User: The target is an ASCH domain-containing protein from Chloroflexota, possibly just one domain of it: MNDPVAYLDAIKLRLIASPIIAEYRIVKERATRTDGYLRVRATLVNGDSLELVEAFERGRSEIVVLDYRHQWMDAVQSRLRRRWDGAPHHPELSGFPHHVHAENEEHVIAGHPMSILAILDELERLT

The starting binder is a nanobody: DVQLVESGGGLVQPGGSLRLSCAASESIFKGNTMAWYRQGPGEQRELVAVINPYGNTFYADSVKGRFTISRDNAKNMVYLLMSNLRPEDTAVYYCNRYNSTPWGQGTQVTVSS

Backbone model:
């Protein structure tokens, strides 16, 4: 599947069906025939907060993730549990510009491109 | 024992309203995301609306603004309020846990003048 509109719907369905999402609010969404964007703020069932941001475009046979920033904070939003982004802050890491910030902003781990769908799968394993 | 029972279908004129009900067993319903689907003549079954245990909802584009899904967690019931009905809404409507089998018998909705 490579339709940005259908992909956006698939993300929304994944959020609705996730056993770890208590509630969420779409902050911004856009989808055209060629590209899309989604920003979501969610509360997890354990009380933690999660912000999900993804920009994407139509590829030949699948959706291509253009950019992303996902952030998982504890319930009082004072401690970072993990952040995934493609920002060019750590060019020395394998998989640049994709990387993961663990526990606090000083612990940076090399990452892979991470769609919202992939993040929800990973969080369901961790929690 | 019967695990899913859809009801409330019938014949209605264009522009009319119907309210569908789904009684589900506790094992299907409790804590689970529930959905309504429909299958028109010669069509594949399609998703209509989804609701999770916390009340978040999703609607197919074809029904947005006209249909409302709701649930009563105390009674293990899911509802679909259909307003401003069109001939294209004619289908057998099914309730189930989202992305699950097996299916109930469904309830027929016919929109016709």

How does it sit?

Expert: Structures and effects on binding are all computed here, not measured, and numbering is sequential along each chain. The nanobody covers a target helix that includes Asp9, Lys12, Leu13, Ile16 and Ala17, and reaches a strand at Ala22 to Tyr24. CDR2 supplies most contacts, joined by Thr33 in CDR1, Tyr98 in CDR3 and framework Leu47. The binder's Asp61 lies near the like charge of target Asp9. This design is the first baseline.

User: In CDR2, Val50 rests on target Ile16, and Phe58 on target Asp9, Lys12 and Leu13. What do V50P and F58D do?

Expert: The variant ranks lower, with no reliable placement on the target. Proline may distort the binder's strand, while aspartate would put a negative charge near target Asp9.

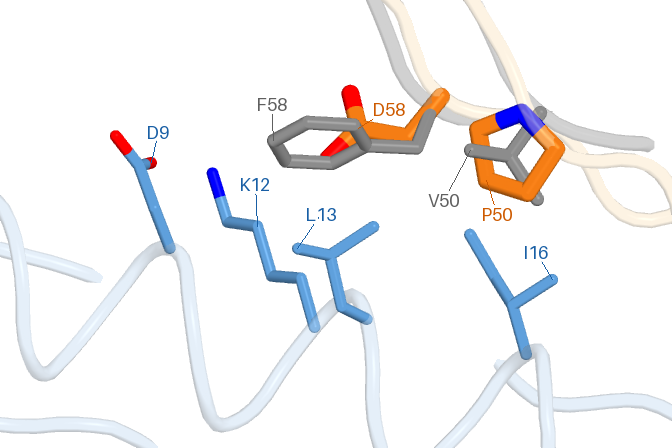
F58D and V50P near target Asp9, Lys12, Leu13 and Ile16, with old side chains gray, new ones orange and target residues blue. Each close-up shows one of several predicted models, with close polar atoms joined by dashes; the discussion ignores those that don't recur across predictions.

User: Tyr54, also in CDR2, lies against target Ala22 and Val45. What about Y54E, with F58I at the helix contact?

Expert: It scores far below the baseline, and its pose is uncertain. Two aromatic rings go at once, so lost packing is a plausible cause.

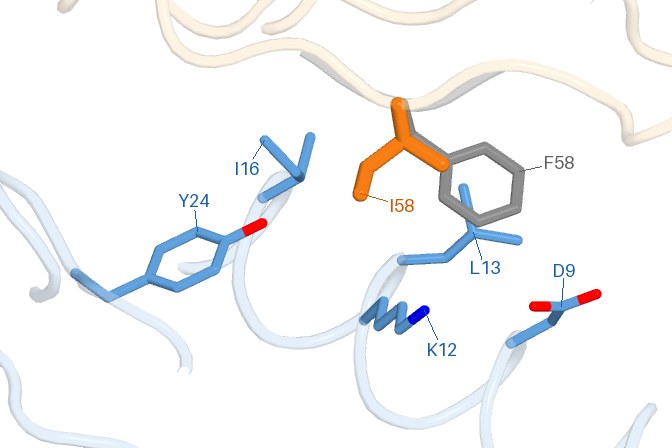
F58I, overlaid on the earlier pose, near target Asp9, Lys12, Leu13 and Ile16.

User: Val50 and CDR2's Asn52 both touch target Ile16. How do V50D and N52Q fare?

Expert: They are predicted to impair binding greatly, and no dependable pose emerges. Burying aspartate against a hydrophobic side chain is usually costly, and the longer glutamine may fit poorly.

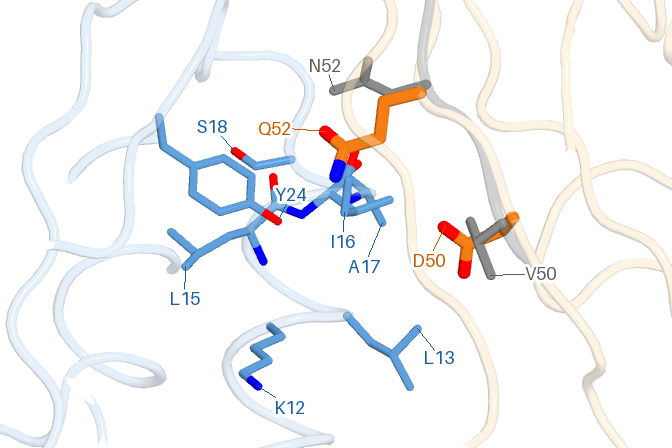
N52Q and V50D, overlaid on the earlier pose, around target Leu13, Ile16 and Ala17.

User: Thr33 hydrogen-bonds to the backbone of target Ile16, and Tyr98 covers target Leu13 and Ala17. And with T33W and Y98L?

Expert: That variant ranks far lower and cannot be placed with confidence. Tryptophan may crowd the helix, while leucine offers less surface than tyrosine.

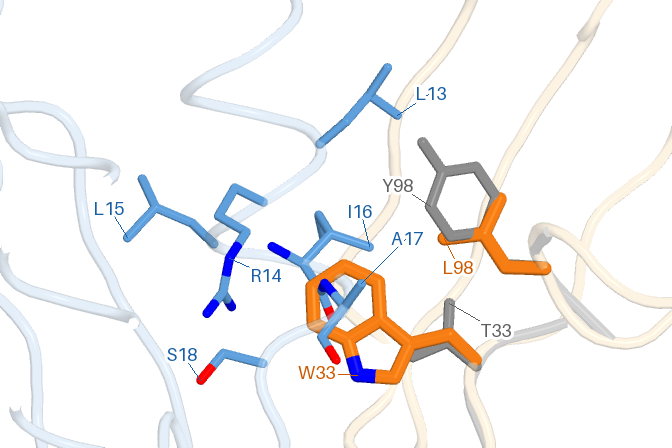
T33W and Y98L, overlaid on the earlier pose, beside target Leu13, Ile16 and Ala17.

User: What about Y54R and N56M? Tyr54 meets target Ala22 and Val45, and Asn56 in the same loop meets target Ile16 and Tyr24.

Expert: The pair is predicted to improve binding and becomes the baseline. Arg54 keeps only target Ala22, while Met56 spans target Ile16, Glu23 and Tyr24. Phe58 gains contact with Ile16, though Thr33 loses its hydrogen bond. Flexible, nonpolar methionine plausibly suits the surface between helix and strand, but neither substitution can be credited alone.

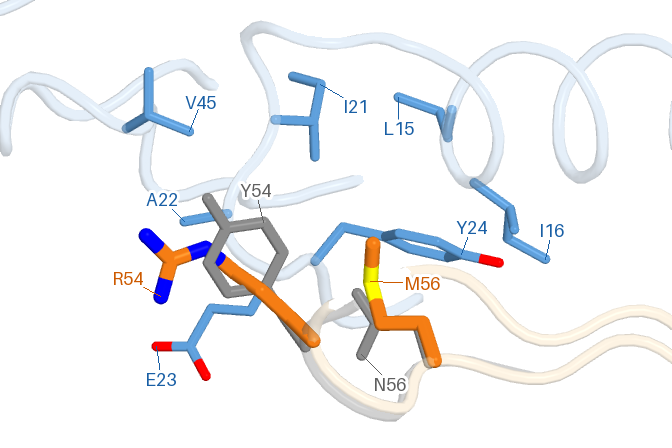
N56M and Y54R by target Ile16, Ala22, Glu23 and Tyr24.

User: Met56 has those three contacts, whereas its neighbor Thr57 only grazes target Ile16. What follows from M56S and T57D?

Expert: This scores below the baseline. Both new residues merely brush target Ile16, and serine is probably too short to reach the strand.

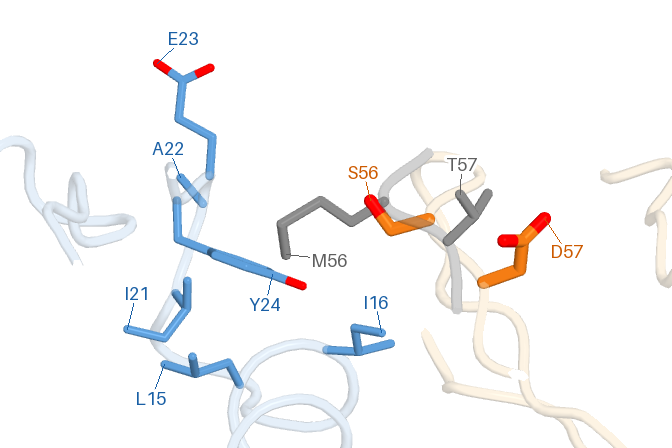
M56S and T57D near target Ile16, Glu23 and Tyr24.

User: Arg54 sits on target Ala22, and Tyr98 on target Leu13 and Ala17. What about R54S with Y98K?

Expert: They are expected to hurt badly, leaving the pose unresolved. Serine gives up reach and charge, and lysine brings a charge to a nonpolar patch.

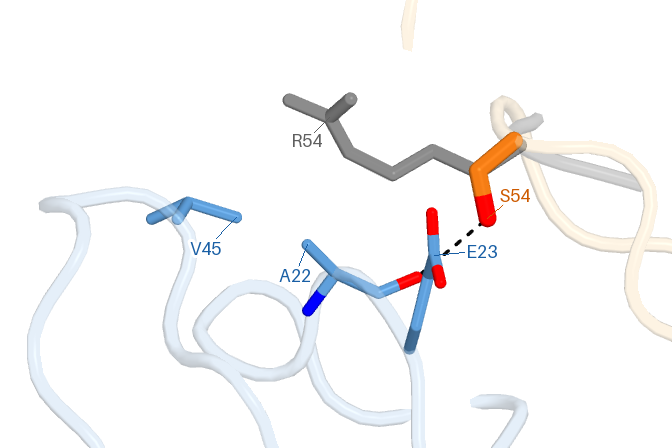
R54S near target Ala22, Glu23 and Val45.

User: And R54W at the Ala22 contact, with F58R where the ring now touches target Asp9, Leu13 and Ile16?

Expert: The variant falls far below the baseline, without a trustworthy pose. Arginine could in principle pair with target Asp9, but is probably a poor cover for Leu13 and Ile16. The bulky tryptophan may contribute too.

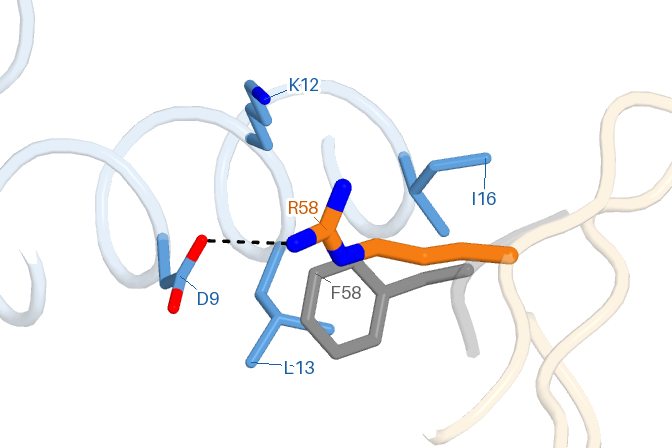
F58R beside target Asp9, Lys12, Leu13 and Ile16.

User: How do R54K and Y98W compare, where Arg54 touches target Ala22 and Tyr98 touches target Leu13 and Ala17?

Expert: They rank about level, so the baseline stays. Both keep those contacts. Asn52 moves a hydrogen bond from the backbone of target Ile16 to that of Ala22, while Thr33 regains its bond to Ile16 and Val50 leans on it. Preserving a long cation and an aromatic ring may explain the tolerance.

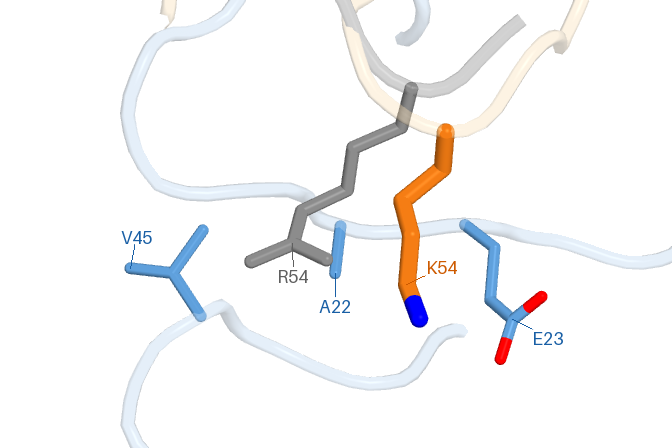
R54K near target Ala22, Glu23 and Val45.

User: What about F58Y and Y98L? The old rings cover target Asp9, Leu13 and Ile16, and target Leu13 and Ala17, respectively.

Expert: This variant ranks lower. Tyr58 keeps target Leu13 and Ile16 but loses Asp9, and Leu98 only skims Ala17. Thinner coverage of the helix is the likely cost.

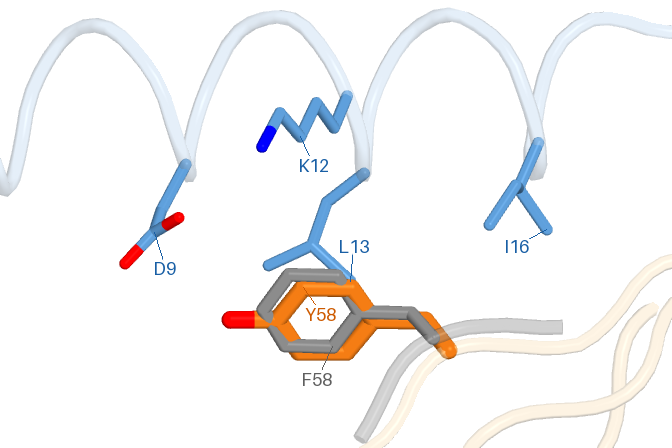
F58Y beside target Asp9, Lys12, Leu13 and Ile16.

User: Thr33 now only brushes target Ile16 and Ala17, and CDR3's Asn99 has no stable contact. What do T33V and N99E do?

Expert: They score above the baseline and are carried forward. Val33 touches the same residues just as lightly, and Glu99 makes no lasting contact, so their contacts don't explain the gain. Valine may suit the nonpolar surroundings once threonine's hydroxyl has no partner on the target.

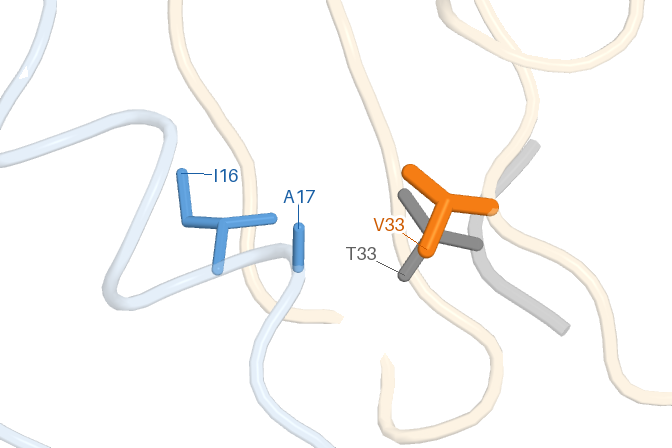
T33V next to target Ile16 and Ala17.

User: In this baseline, Asn52 lies against target Ile16 and hydrogen-bonds to its backbone, while Phe58 covers target Asp9, Lys12 and Leu13. What about N52R and F58L?

Expert: A large loss of binding is predicted, with no convincing pose. Arginine may be too long to reproduce asparagine's close hydrogen bond, and leucine lacks the ring's flat face.

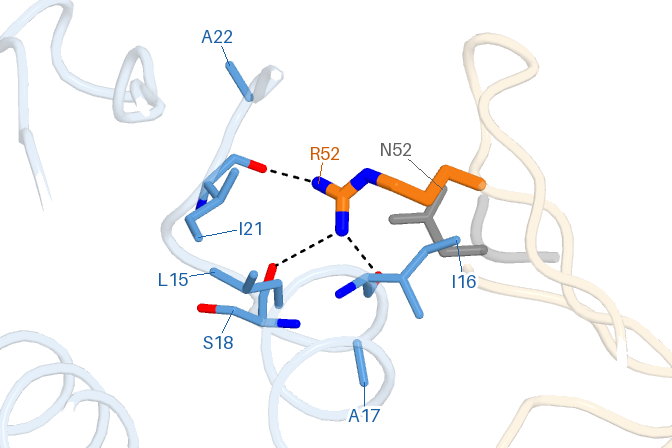
N52R near target Ile16, Ala17, Ser18 and Ala22.

User: Lys30 in CDR1 and Thr101 in CDR3 make no consistent contact. And K30S with T101G?

Expert: The ranking is essentially unchanged, and the baseline stands. Neither new residue engages the target, which suggests that these positions matter little to the interface.

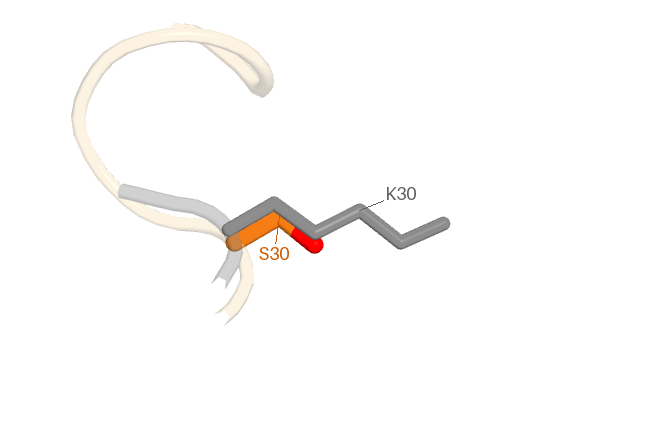
K30S, with no target residue close enough to be drawn.

User: Phe58 meets target Asp9, Lys12 and Leu13, and Tyr98 now just Leu13. How do F58W and Y98R fare?

Expert: They rank far lower. Trp58 keeps target Asp9 and Leu13 but loses Lys12, and Arg98 hardly reaches Leu13. The larger ring may fit less well, and arginine seems ill suited to covering leucine.

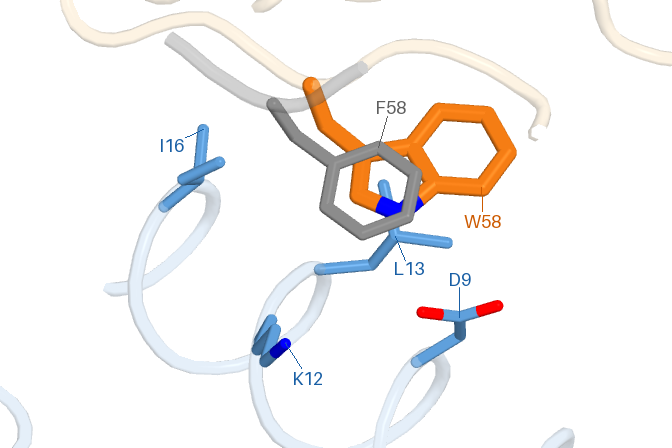
F58W beside target Asp9, Lys12, Leu13 and Ile16.

User: Arg54 now hydrogen-bonds to the backbones of target Ser18 and Ile21 besides touching Ala22, while Thr57 grazes target Ile16. What about R54Y and T57I?

Expert: These are expected to hurt. Tyr54 returns to target Ala22 and Val45 without those hydrogen bonds, and Ile57 stays marginal. Arginine's guanidinium can donate to several backbone carbonyls, which ring packing apparently does not replace.

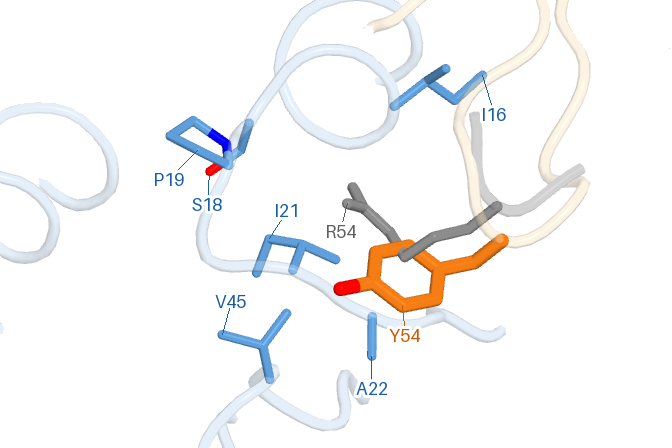
R54Y among target Ser18, Ile21, Ala22 and Val45.

User: Suppose R54I replaces that same arginine, alongside V33N, where valine lightly touches target Ile16 and Ala17?

Expert: The variant scores far below the baseline. Asn33 settles against target Ala17, and Ile54 shifts to target Glu23. Isoleucine's side chain cannot hydrogen-bond to the target's loop, and a polar amide may be unwelcome beside alanine.

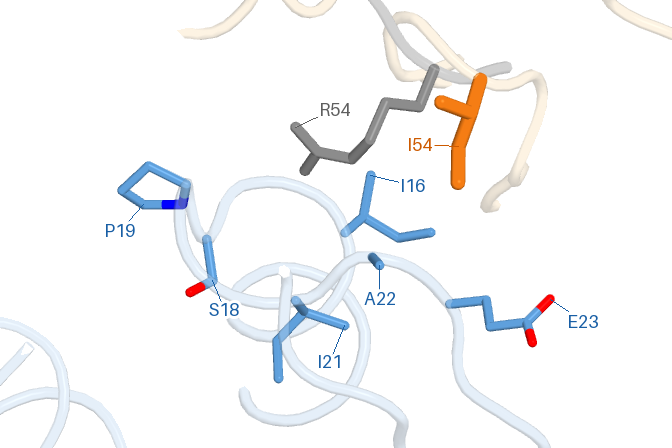
R54I near target Ser18, Ile21, Ala22 and Glu23.

User: What about R54Q and F58M, changing the residue bonded to target Ser18 and Ile21 and the ring on target Asp9, Lys12 and Leu13?

Expert: They are predicted to impair binding severely. Met58 keeps all three contacts and adds target Ile16, which Val50 also picks up, but Gln54 only grazes target Ala22. Extra packing evidently does not ensure a gain, perhaps because the shorter, neutral glutamine misses the loop's backbone.

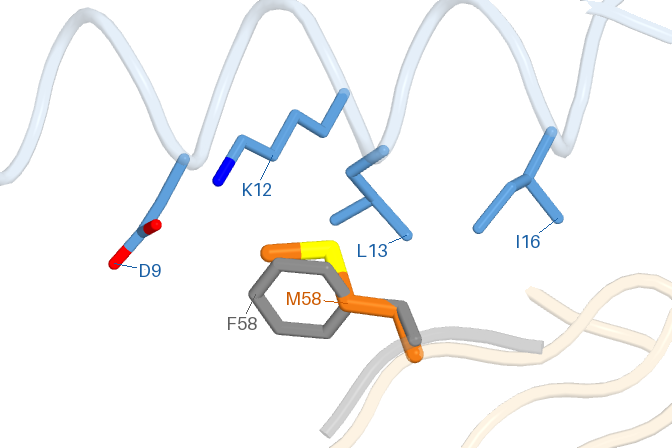
F58M beside target Asp9, Lys12, Leu13 and Ile16.

User: Val50 and Tyr98 both rest on target Leu13. What do V50N and Y98S do?

Expert: The pair ranks far lower. Asn50 makes only glancing contact with target Leu13 and Ile16, and Ser98 has no stable contact. Small polar side chains probably leave this hydrophobic patch poorly covered.

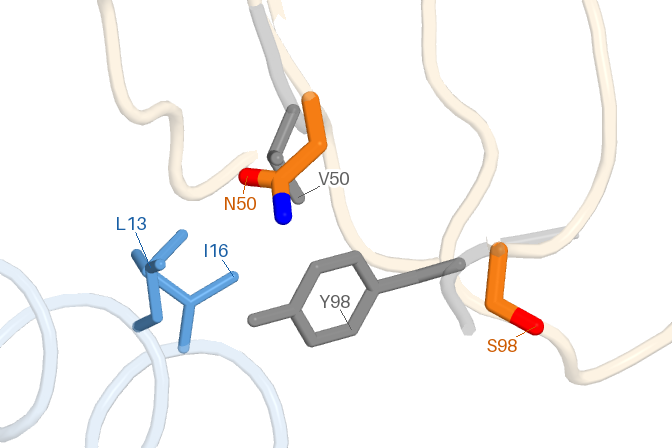
V50N and Y98S near target Leu13 and Ile16.

User: Which design is best overall?

Expert: The one carrying T33V, Y54R, N56M and N99E, which ranks far higher than the start, with moderate confidence in its predicted interface: DVQLVESGGGLVQPGGSLRLSCAASESIFKGNVMAWYRQGPGEQRELVAVINPRGMTFYADSVKGRFTISRDNAKNMVYLLMSNLRPEDTAVYYCNRYESTPWGQGTQVTVSS

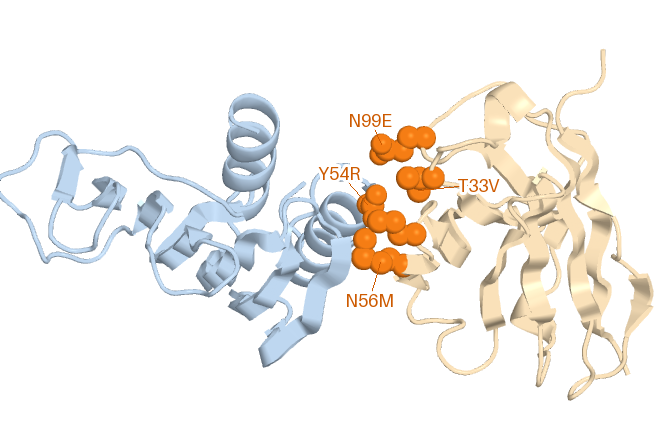
The final complex, with the target pale blue, the binder pale orange and side chains that differ from the start as orange spheres.

User: What does this target want from a binder?

Expert: The predictions favor nonpolar cover for target Leu13 and Ile16, with backbone hydrogen bonds alongside. On the binder, Leu47, Val50, Phe58 and Tyr98 gather around target Leu13. Every variant replacing Phe58 ranks lower, while position 98 seems to need an aromatic ring, with tryptophan tolerated alongside Lys54. Compact Asn52 bonds to the backbone of target Ile16, and long, nonpolar Met56 links that residue to the strand. Position 54 favors a long cation, with arginine bonding to target Ser18 and Ile21. Val33 and Glu99 are favored as a pair.

The predictions argue against polar residues or proline at 50, longer side chains at 52, a short one at 56, and small or charged ones at 98. Like charges remain between binder Asp61 and target Asp9, and binder Lys64 and target Lys12, with relief of either untested. Because substitutions come in pairs throughout, each single-position preference is an inference.